Substitutions in a nanobody designed against an OmpA family protein

The nanobody covered a surface of a Flavobacteriaceae OmpA family protein made up of one helix face and the strands beside it. Arginines clustered at one end of this surface, while the other held a tyrosine, a lysine and a patch of nonpolar side chains.

Target sequence: MNGTEGSKVEVASHTDSRGSRTSNQALSERRAQSVANYLISKGINSSRIVANGYGETRLKNRCADGVSCTEREHRANRRTEFRLINN

Starting nanobody: QVQLVESGGGLVQAGGSLRLSCAASGFTSDILEMRWYRQAPGKEREWVAAILVILGSTYYADSVKGRFTISRDNAKNTVYLQMNSLKPEDTAVYYCNVVSLEEDARLEDYWGQGTQVTVSA

Predicted structure:
């Protein structure tokens, strides 16, 4: 019995900190939805997928607005992650 | 600069095995799916196998199911095709294909140059 884990997964997309917070939120939401749509086209049940964009609110490093960082450091933040969602 | 480089092709007798590799570099965003296609002389390119990267699910054409195995390394930079019990009809140029999520949320396909596999009777 696997009732302690939900059958759902989150597609979570993130941007780096460059650009506006509003633009990054919208971009990340569009990217998460594109991934979700692709998975559905491959036969994954849409009820199993939650697509969320987080914009620049979940950075993996200290490269927030106003911090000078390399392109490699910014690239670490541009990502889509896959997480299990429990009920 | 996105690059896909296939290797591991060659000449092998029927019943033999080969392992193809595709090294992917230059991707700045998410890779969603990695695939193998093949094209025999005078034929249309046909799909062989795919790995849906985010979920790890693998898929195979009926003609290769049970004989070929697609896999990817932990670093997510290289995809492999293990080809066992090869038949003359597997002779083709094998191409790596990657589906990527672009910055503007579009999906884009990228193709390698191909590697020749020849299976002698």

All structures and effects described here came from computational prediction, and none was measured. Numbering runs sequentially along each chain rather than by an antibody scheme. At each step, a script made substitutions in the reference, the best nanobody so far.

1. The substitutions p.Leu52Asn + p.Leu55Met gave a predicted loss. These CDR2 leucines had rested on the target's Tyr38 and Leu39, and on its Ile44 and Phe82, respectively, whereas their replacements only grazed the surface. Polar asparagine was probably a poor partner for this nonpolar patch.

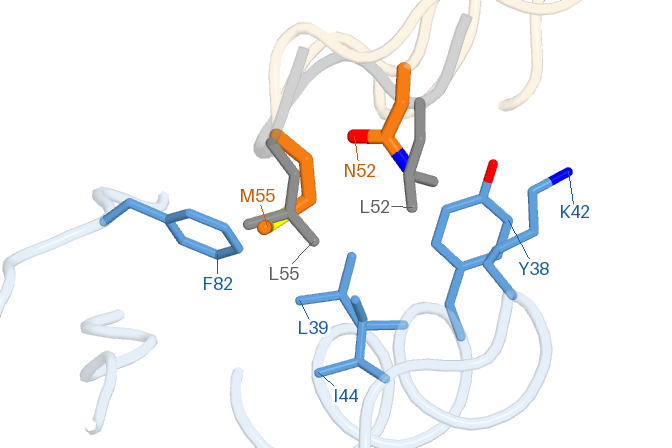
Substitutions p.Leu55Met + p.Leu52Asn near target Tyr38, Leu39, Ile44 and Phe82, with old side chains gray, new ones orange and target residues blue. Dashes in these pictures mark polar contacts in a single prediction; the description keeps to bonds found in a majority of the models.

2. Combining p.Leu32Arg + p.Tyr59Phe + p.Leu101Ala was predicted to impair binding severely, and the complex could not be modelled reliably. Leu32 in CDR1 had lain against target Val35 and Tyr38, and Leu101 in CDR3 against Arg31 and Val35. Adding charge at one and shortening the other may have spoiled this nonpolar cover. The binder's Tyr59 had only brushed target Lys42.

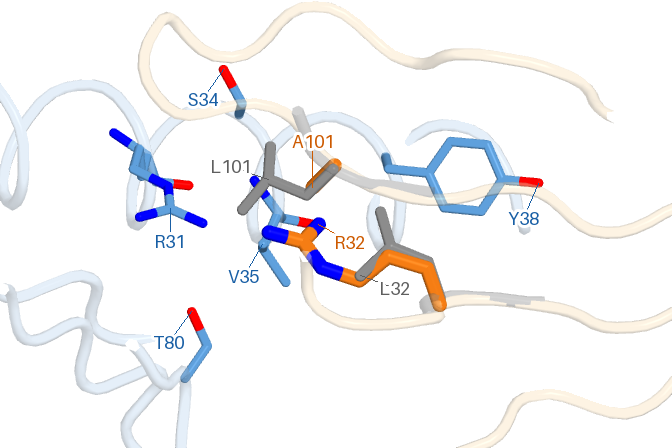
Substitutions p.Leu32Arg + p.Leu101Ala, overlaid on the reference pose near target Arg31, Val35 and Tyr38.

3. A large predicted loss followed p.Asp30Phe + p.Leu52Ile + p.Glu103Ala, with the nanobody's placement left uncertain. Asp30 in CDR1 had formed a salt bridge with target Arg31 and hydrogen bonds with Thr80, including its backbone. A phenylalanine side chain could supply neither, a likely cost, although branching at binder position 52 or removal of the peripheral Glu103 may have contributed.

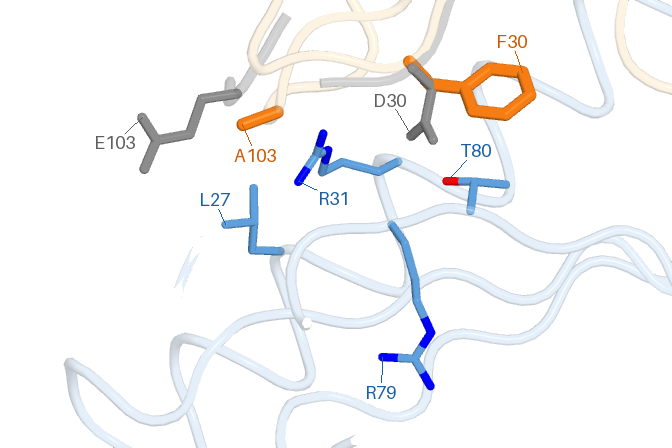
Substitutions p.Asp30Phe + p.Glu103Ala, overlaid on the reference pose near target Leu27, Arg31 and Thr80.

4. With p.Ser29Phe + p.Leu52Tyr, the predicted loss was again large, and no dependable pose emerged. The binder's Ser29 had sat at the edge of target Arg31, and its Leu52 against Tyr38 and Leu39. Either site may have lacked room for a rigid aromatic ring.

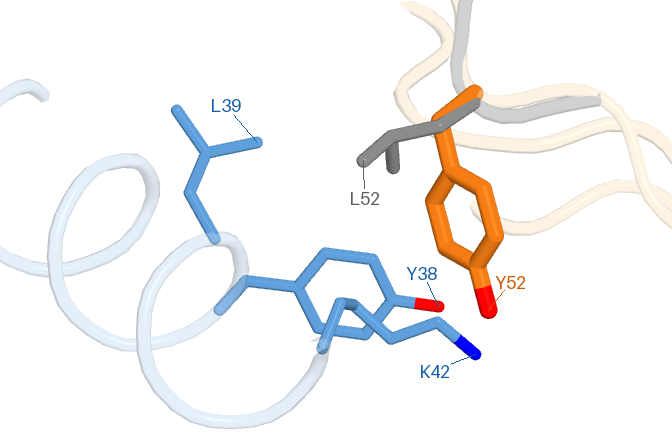
Substitution p.Leu52Tyr, overlaid on the reference pose near target Tyr38, Leu39 and Lys42.

5. The pair p.Asp30Thr + p.Ala105Lys was predicted to impair binding greatly and yielded no trustworthy complex. Threonine kept some hydrogen-bonding ability but lacked the charge that had paired with target Arg31. In CDR3, lysine brought positive charge to where Ala105 had met target Arg30 and Arg31. Both changes plausibly worsened the electrostatic match.

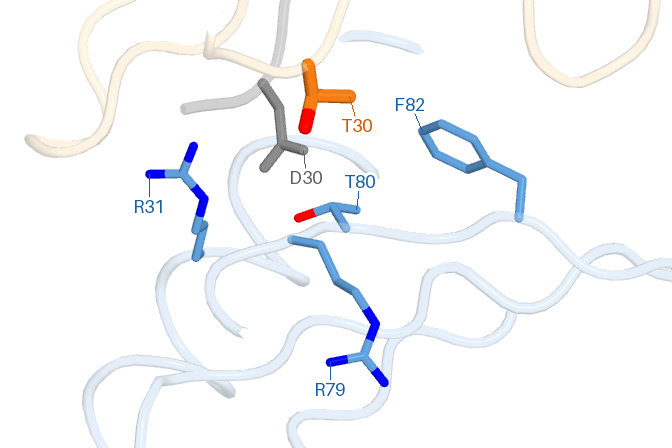
Substitution p.Asp30Thr near target Arg31, Arg79 and Thr80.

6. Introducing p.Thr28Leu + p.Asp30Pro + p.Arg35Lys produced a predicted loss. The binder's Pro30 merely skimmed target Thr80, without the aspartate's salt bridge or hydrogen bonds. Lys35 gave up the arginine's hydrogen bond to target Tyr38, and Leu28 found no lasting partner. A new hydrogen bond from binder Tyr59 to the target's Lys42 backbone apparently did not compensate.

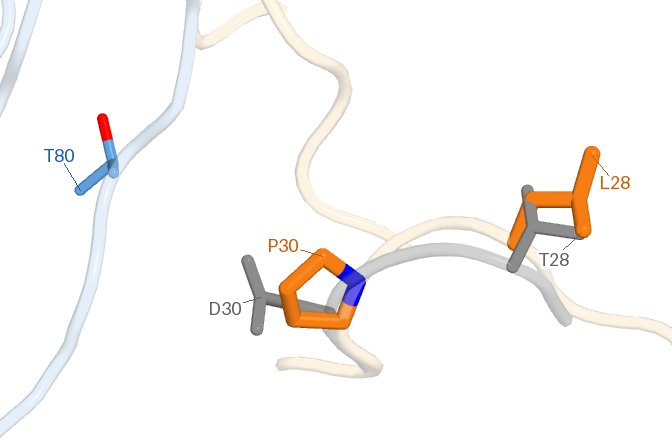
Substitutions p.Asp30Pro + p.Thr28Leu near target Thr80, with the old binder overlaid on the new pose.

7. Predicted binding was essentially unchanged by p.Ser29Arg + p.Leu52Met + p.Leu55Trp, and the reference was retained. In CDR2, Met52 lay against target Tyr38 and Lys42, and Trp55 against Leu39 and Ile44, while Arg29 in CDR1 made no stable contact. The patch seemed to tolerate a different nonpolar covering without rewarding it.

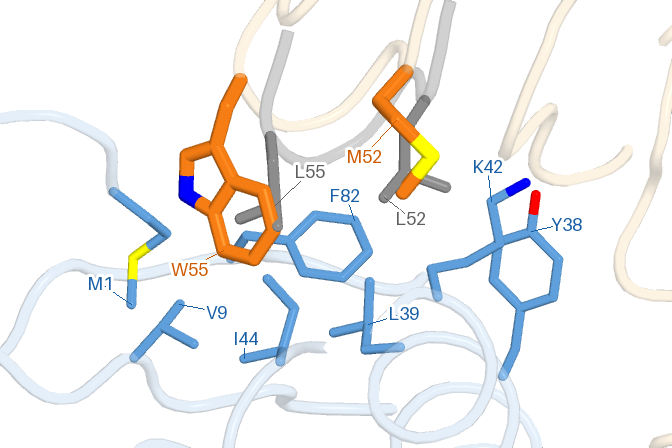
Substitutions p.Leu55Trp + p.Leu52Met near target Tyr38, Leu39, Lys42 and Ile44.

8. For p.Asp30Ile + p.Glu33Leu, the result was a large predicted loss, with no settled binding mode. Glu33 in CDR1 had hydrogen-bonded to target Tyr38 and formed a salt bridge with Lys42. Replacing both acids with hydrocarbon side chains presumably deprived the target's Arg31 and Lys42 of their countercharges.

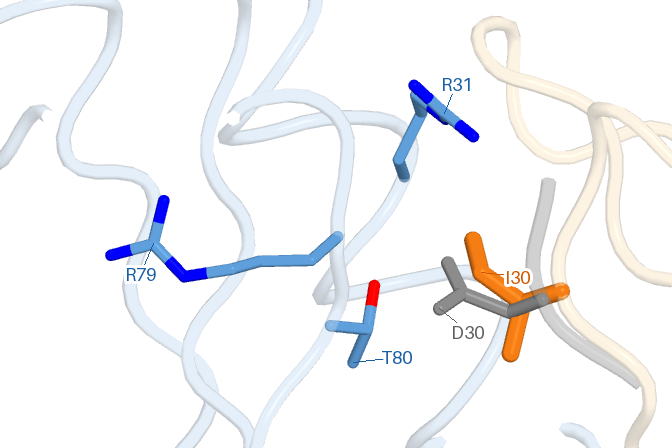
Substitution p.Asp30Ile, overlaid on the reference pose near target Arg31, Arg79 and Thr80.

9. The CDR3 substitutions p.Val99Thr + p.Asp104Asn + p.Ala105Glu brought a predicted gain and entered the reference. Glu105 formed a salt bridge with target Arg30, although the alanine's backbone hydrogen bond to Ser34 disappeared. Thr99 stayed against target Tyr38, Asn104 had no persistent contact, and the backbone of binder Leu101 gained a hydrogen bond to target Arg31. The new charge pair was a plausible cause, consistent with the loss when lysine occupied that position, but it was not tested alone.

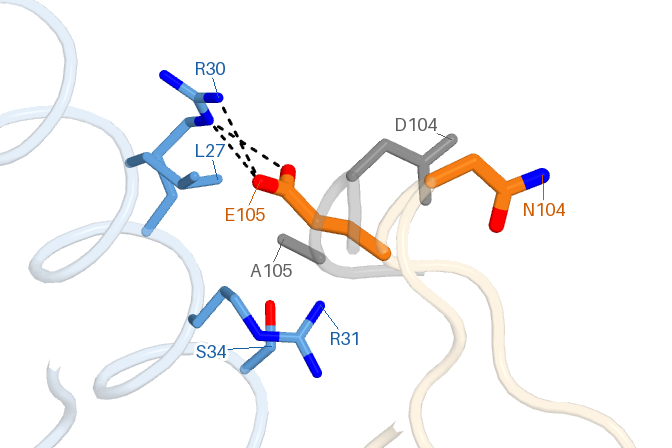
Substitutions p.Ala105Glu + p.Asp104Asn near target Leu27, Arg30, Arg31 and Ser34.

10. Together, p.Asp30Leu + p.Leu52Ser + p.Glu105Gly were predicted to impair binding sharply, and the pose became unreliable. They removed the acids paired with target Arg31 and Arg30, and put a small polar residue where leucine had covered target Leu39, Lys42 and Ile44. Any of these could have mattered.

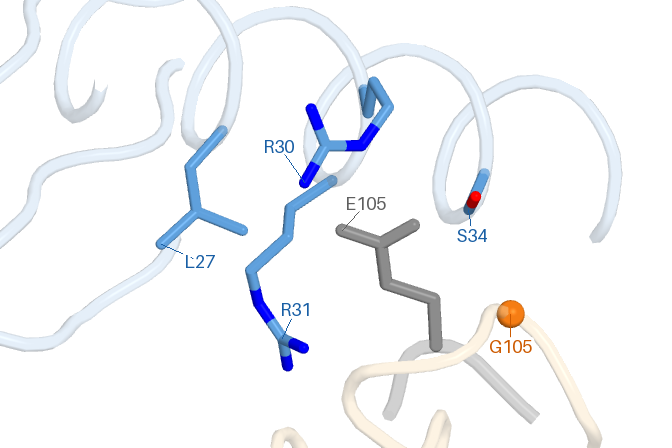
Substitution p.Glu105Gly, overlaid on the reference pose near target Leu27, Arg30 and Arg31.

11. The combination p.Thr28Ile + p.Leu107Ile was predicted to improve binding and was carried forward. Direct contacts did not explain this, since Ile28 in CDR1 had no regular partner and Ile107 in CDR3 touched target Tyr38 less than leucine had. Elsewhere, binder Phe27 settled against target Arg75 and binder Glu103 formed a salt bridge with Arg78, suggesting an indirect effect through the loops.

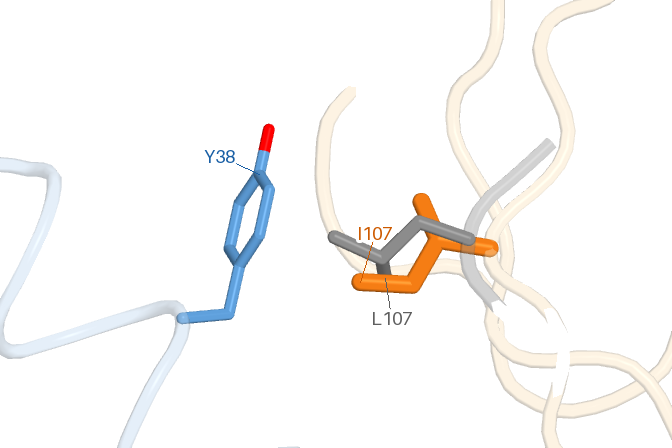
Substitution p.Leu107Ile beside target Tyr38.

12. A predicted loss accompanied p.Ile54Leu + p.Leu101Tyr. In CDR2, Leu54 kept the isoleucine's contact with target Phe82 but not with Leu39. In CDR3, Tyr101 reproduced the leucine's contacts with target Arg31 and Ser34. Binder Ser29 also lost a hydrogen bond to target Arg31, and binder Leu52 left Tyr38, so the altered shapes may have disturbed the wider fit.

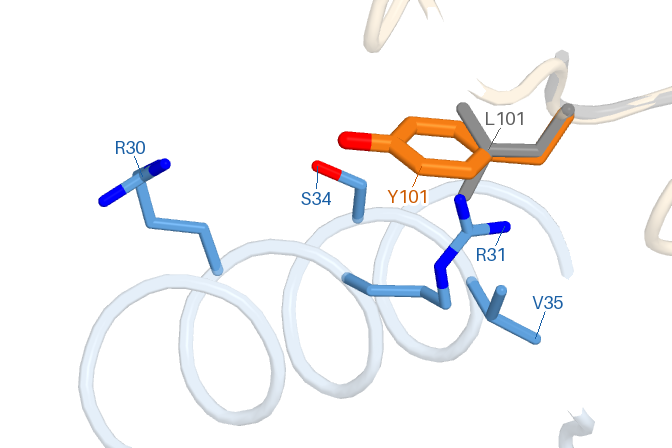
Substitution p.Leu101Tyr near target Arg30, Arg31, Ser34 and Val35.

13. The glycine substitutions p.Leu55Gly + p.Glu105Gly caused a large predicted loss. Binder position 55 no longer covered target Val9, Leu39 and Ile44, and position 105 exchanged its salt bridge with Arg30 for a backbone hydrogen bond to Ser34. CDR3 made some new contacts, but these seemingly could not offset the missing side chains or the flexibility that glycine tends to add.

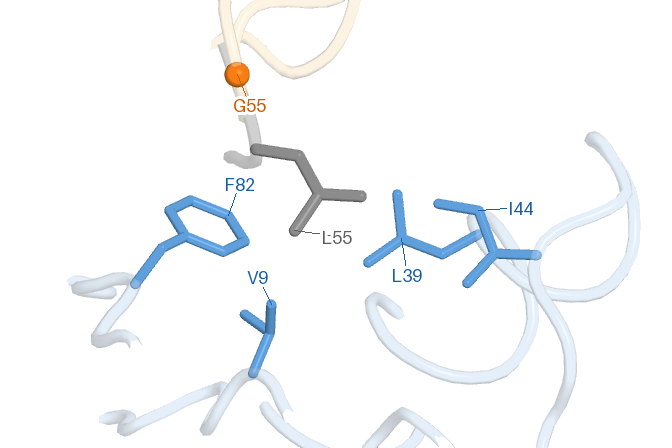
Substitution p.Leu55Gly near target Val9, Leu39, Ile44 and Phe82.

14. With p.Val53Arg + p.Gly56Met + p.Glu103Trp came a predicted gain, and this variant became the reference. Trp103 in CDR3 traded a salt bridge with target Arg78 for broad contact with Thr15, Leu27, Arg31 and Arg78, as suits a flat ring among arginines. In CDR2, Arg53 reached the target where valine had not, hydrogen-bonding to the Thr80 backbone and lying against Phe82, while Met56 remained unengaged. Binder Ile54 extended onto target Val9 and Ile44 as binder Leu55 withdrew from Leu39 and Ile44. Either the tryptophan or the arginine could have driven the gain.

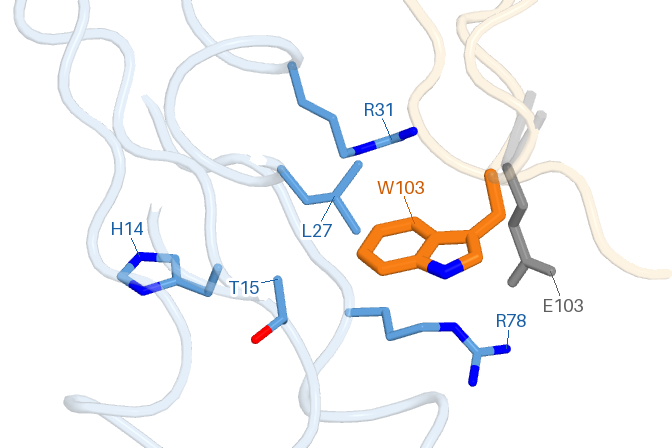
Substitution p.Glu103Trp near target Thr15, Leu27, Arg31 and Arg78.

15. The set p.Glu33Gln + p.Thr99Leu + p.Trp103Ser was predicted to impair binding substantially, leaving no credible pose. Glutamine lacked the charge to pair with target Lys42, leucine added bulk beside Tyr38, and serine was too small to span the tryptophan's site. Their separate effects could not be distinguished.

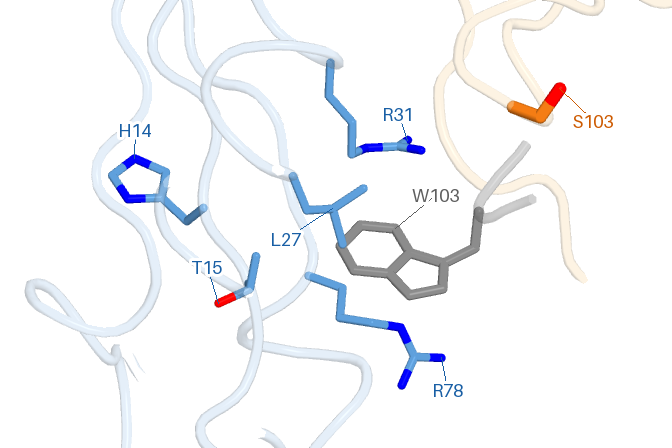
Substitution p.Trp103Ser, overlaid on the reference pose near target Thr15, Leu27, Arg31 and Arg78.

16. A large predicted loss resulted from p.Leu32Gln + p.Leu101Ile + p.Glu102Asp, and the binding geometry was uncertain. Glutamine introduced polarity where leucine had met target Val35 and Tyr38. The CDR3 changes were conservative, but both original residues had hydrogen-bonded to target Arg31 through their backbones, an arrangement that may have been sensitive to side-chain shape.

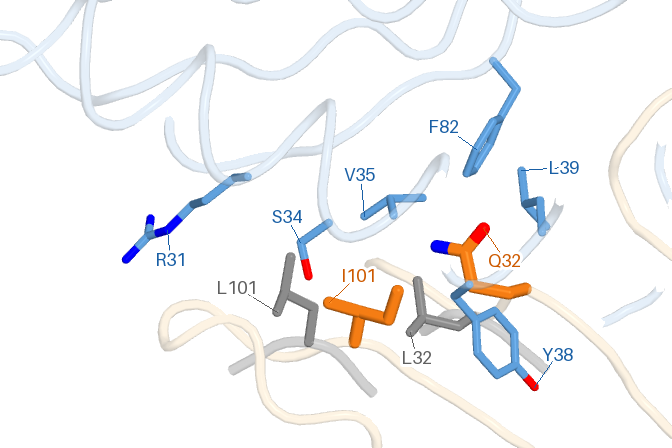
Substitutions p.Leu101Ile + p.Leu32Gln near target Arg31, Ser34, Val35 and Tyr38.

The best design was the reference from step 14, which also carried the substitutions of steps 9 and 11. It showed a large predicted gain over the starting nanobody and a confidently modelled interface.

Final nanobody: QVQLVESGGGLVQAGGSLRLSCAASGFISDILEMRWYRQAPGKEREWVAAILRILMSTYYADSVKGRFTISRDNAKNTVYLQMNSLKPEDTAVYYCNVTSLEWNERIEDYWGQGTQVTVSA

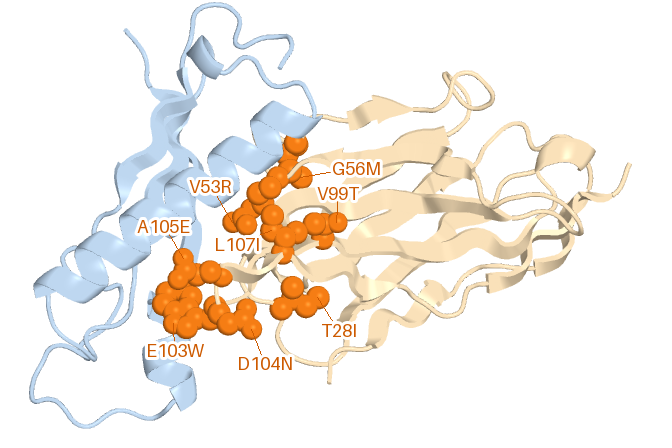
The whole final complex, with the target pale blue, the binder pale orange and side chains that differ from the start as orange spheres.

The predictions favored a binder that answered the target's positive charges with acids: Asp30 for target Arg31, Glu33 for Lys42 and Glu105 for Arg30. The first two also hydrogen-bonded to target Thr80 and Tyr38, respectively. Nonpolar side chains were favored between and beside these pairs, with binder Leu32 on target Val35 and Tyr38, Leu101 on Arg31 and Ser34, and Leu52, Ile54 and Leu55 across the patch around Val9, Leu39, Ile44 and Phe82. The best model added a broad aromatic ring at binder position 103, among the target's arginines, and a long hydrogen-bond donor at 53, reaching the target's Thr80 backbone.

The predictions disfavored removing the acids at binder positions 30, 33 and 105, placing polar residues at 32 or 52, replacing Leu101, or cutting 55 down to glycine. Because every step combined substitutions, these preferences remained inferences about individual positions.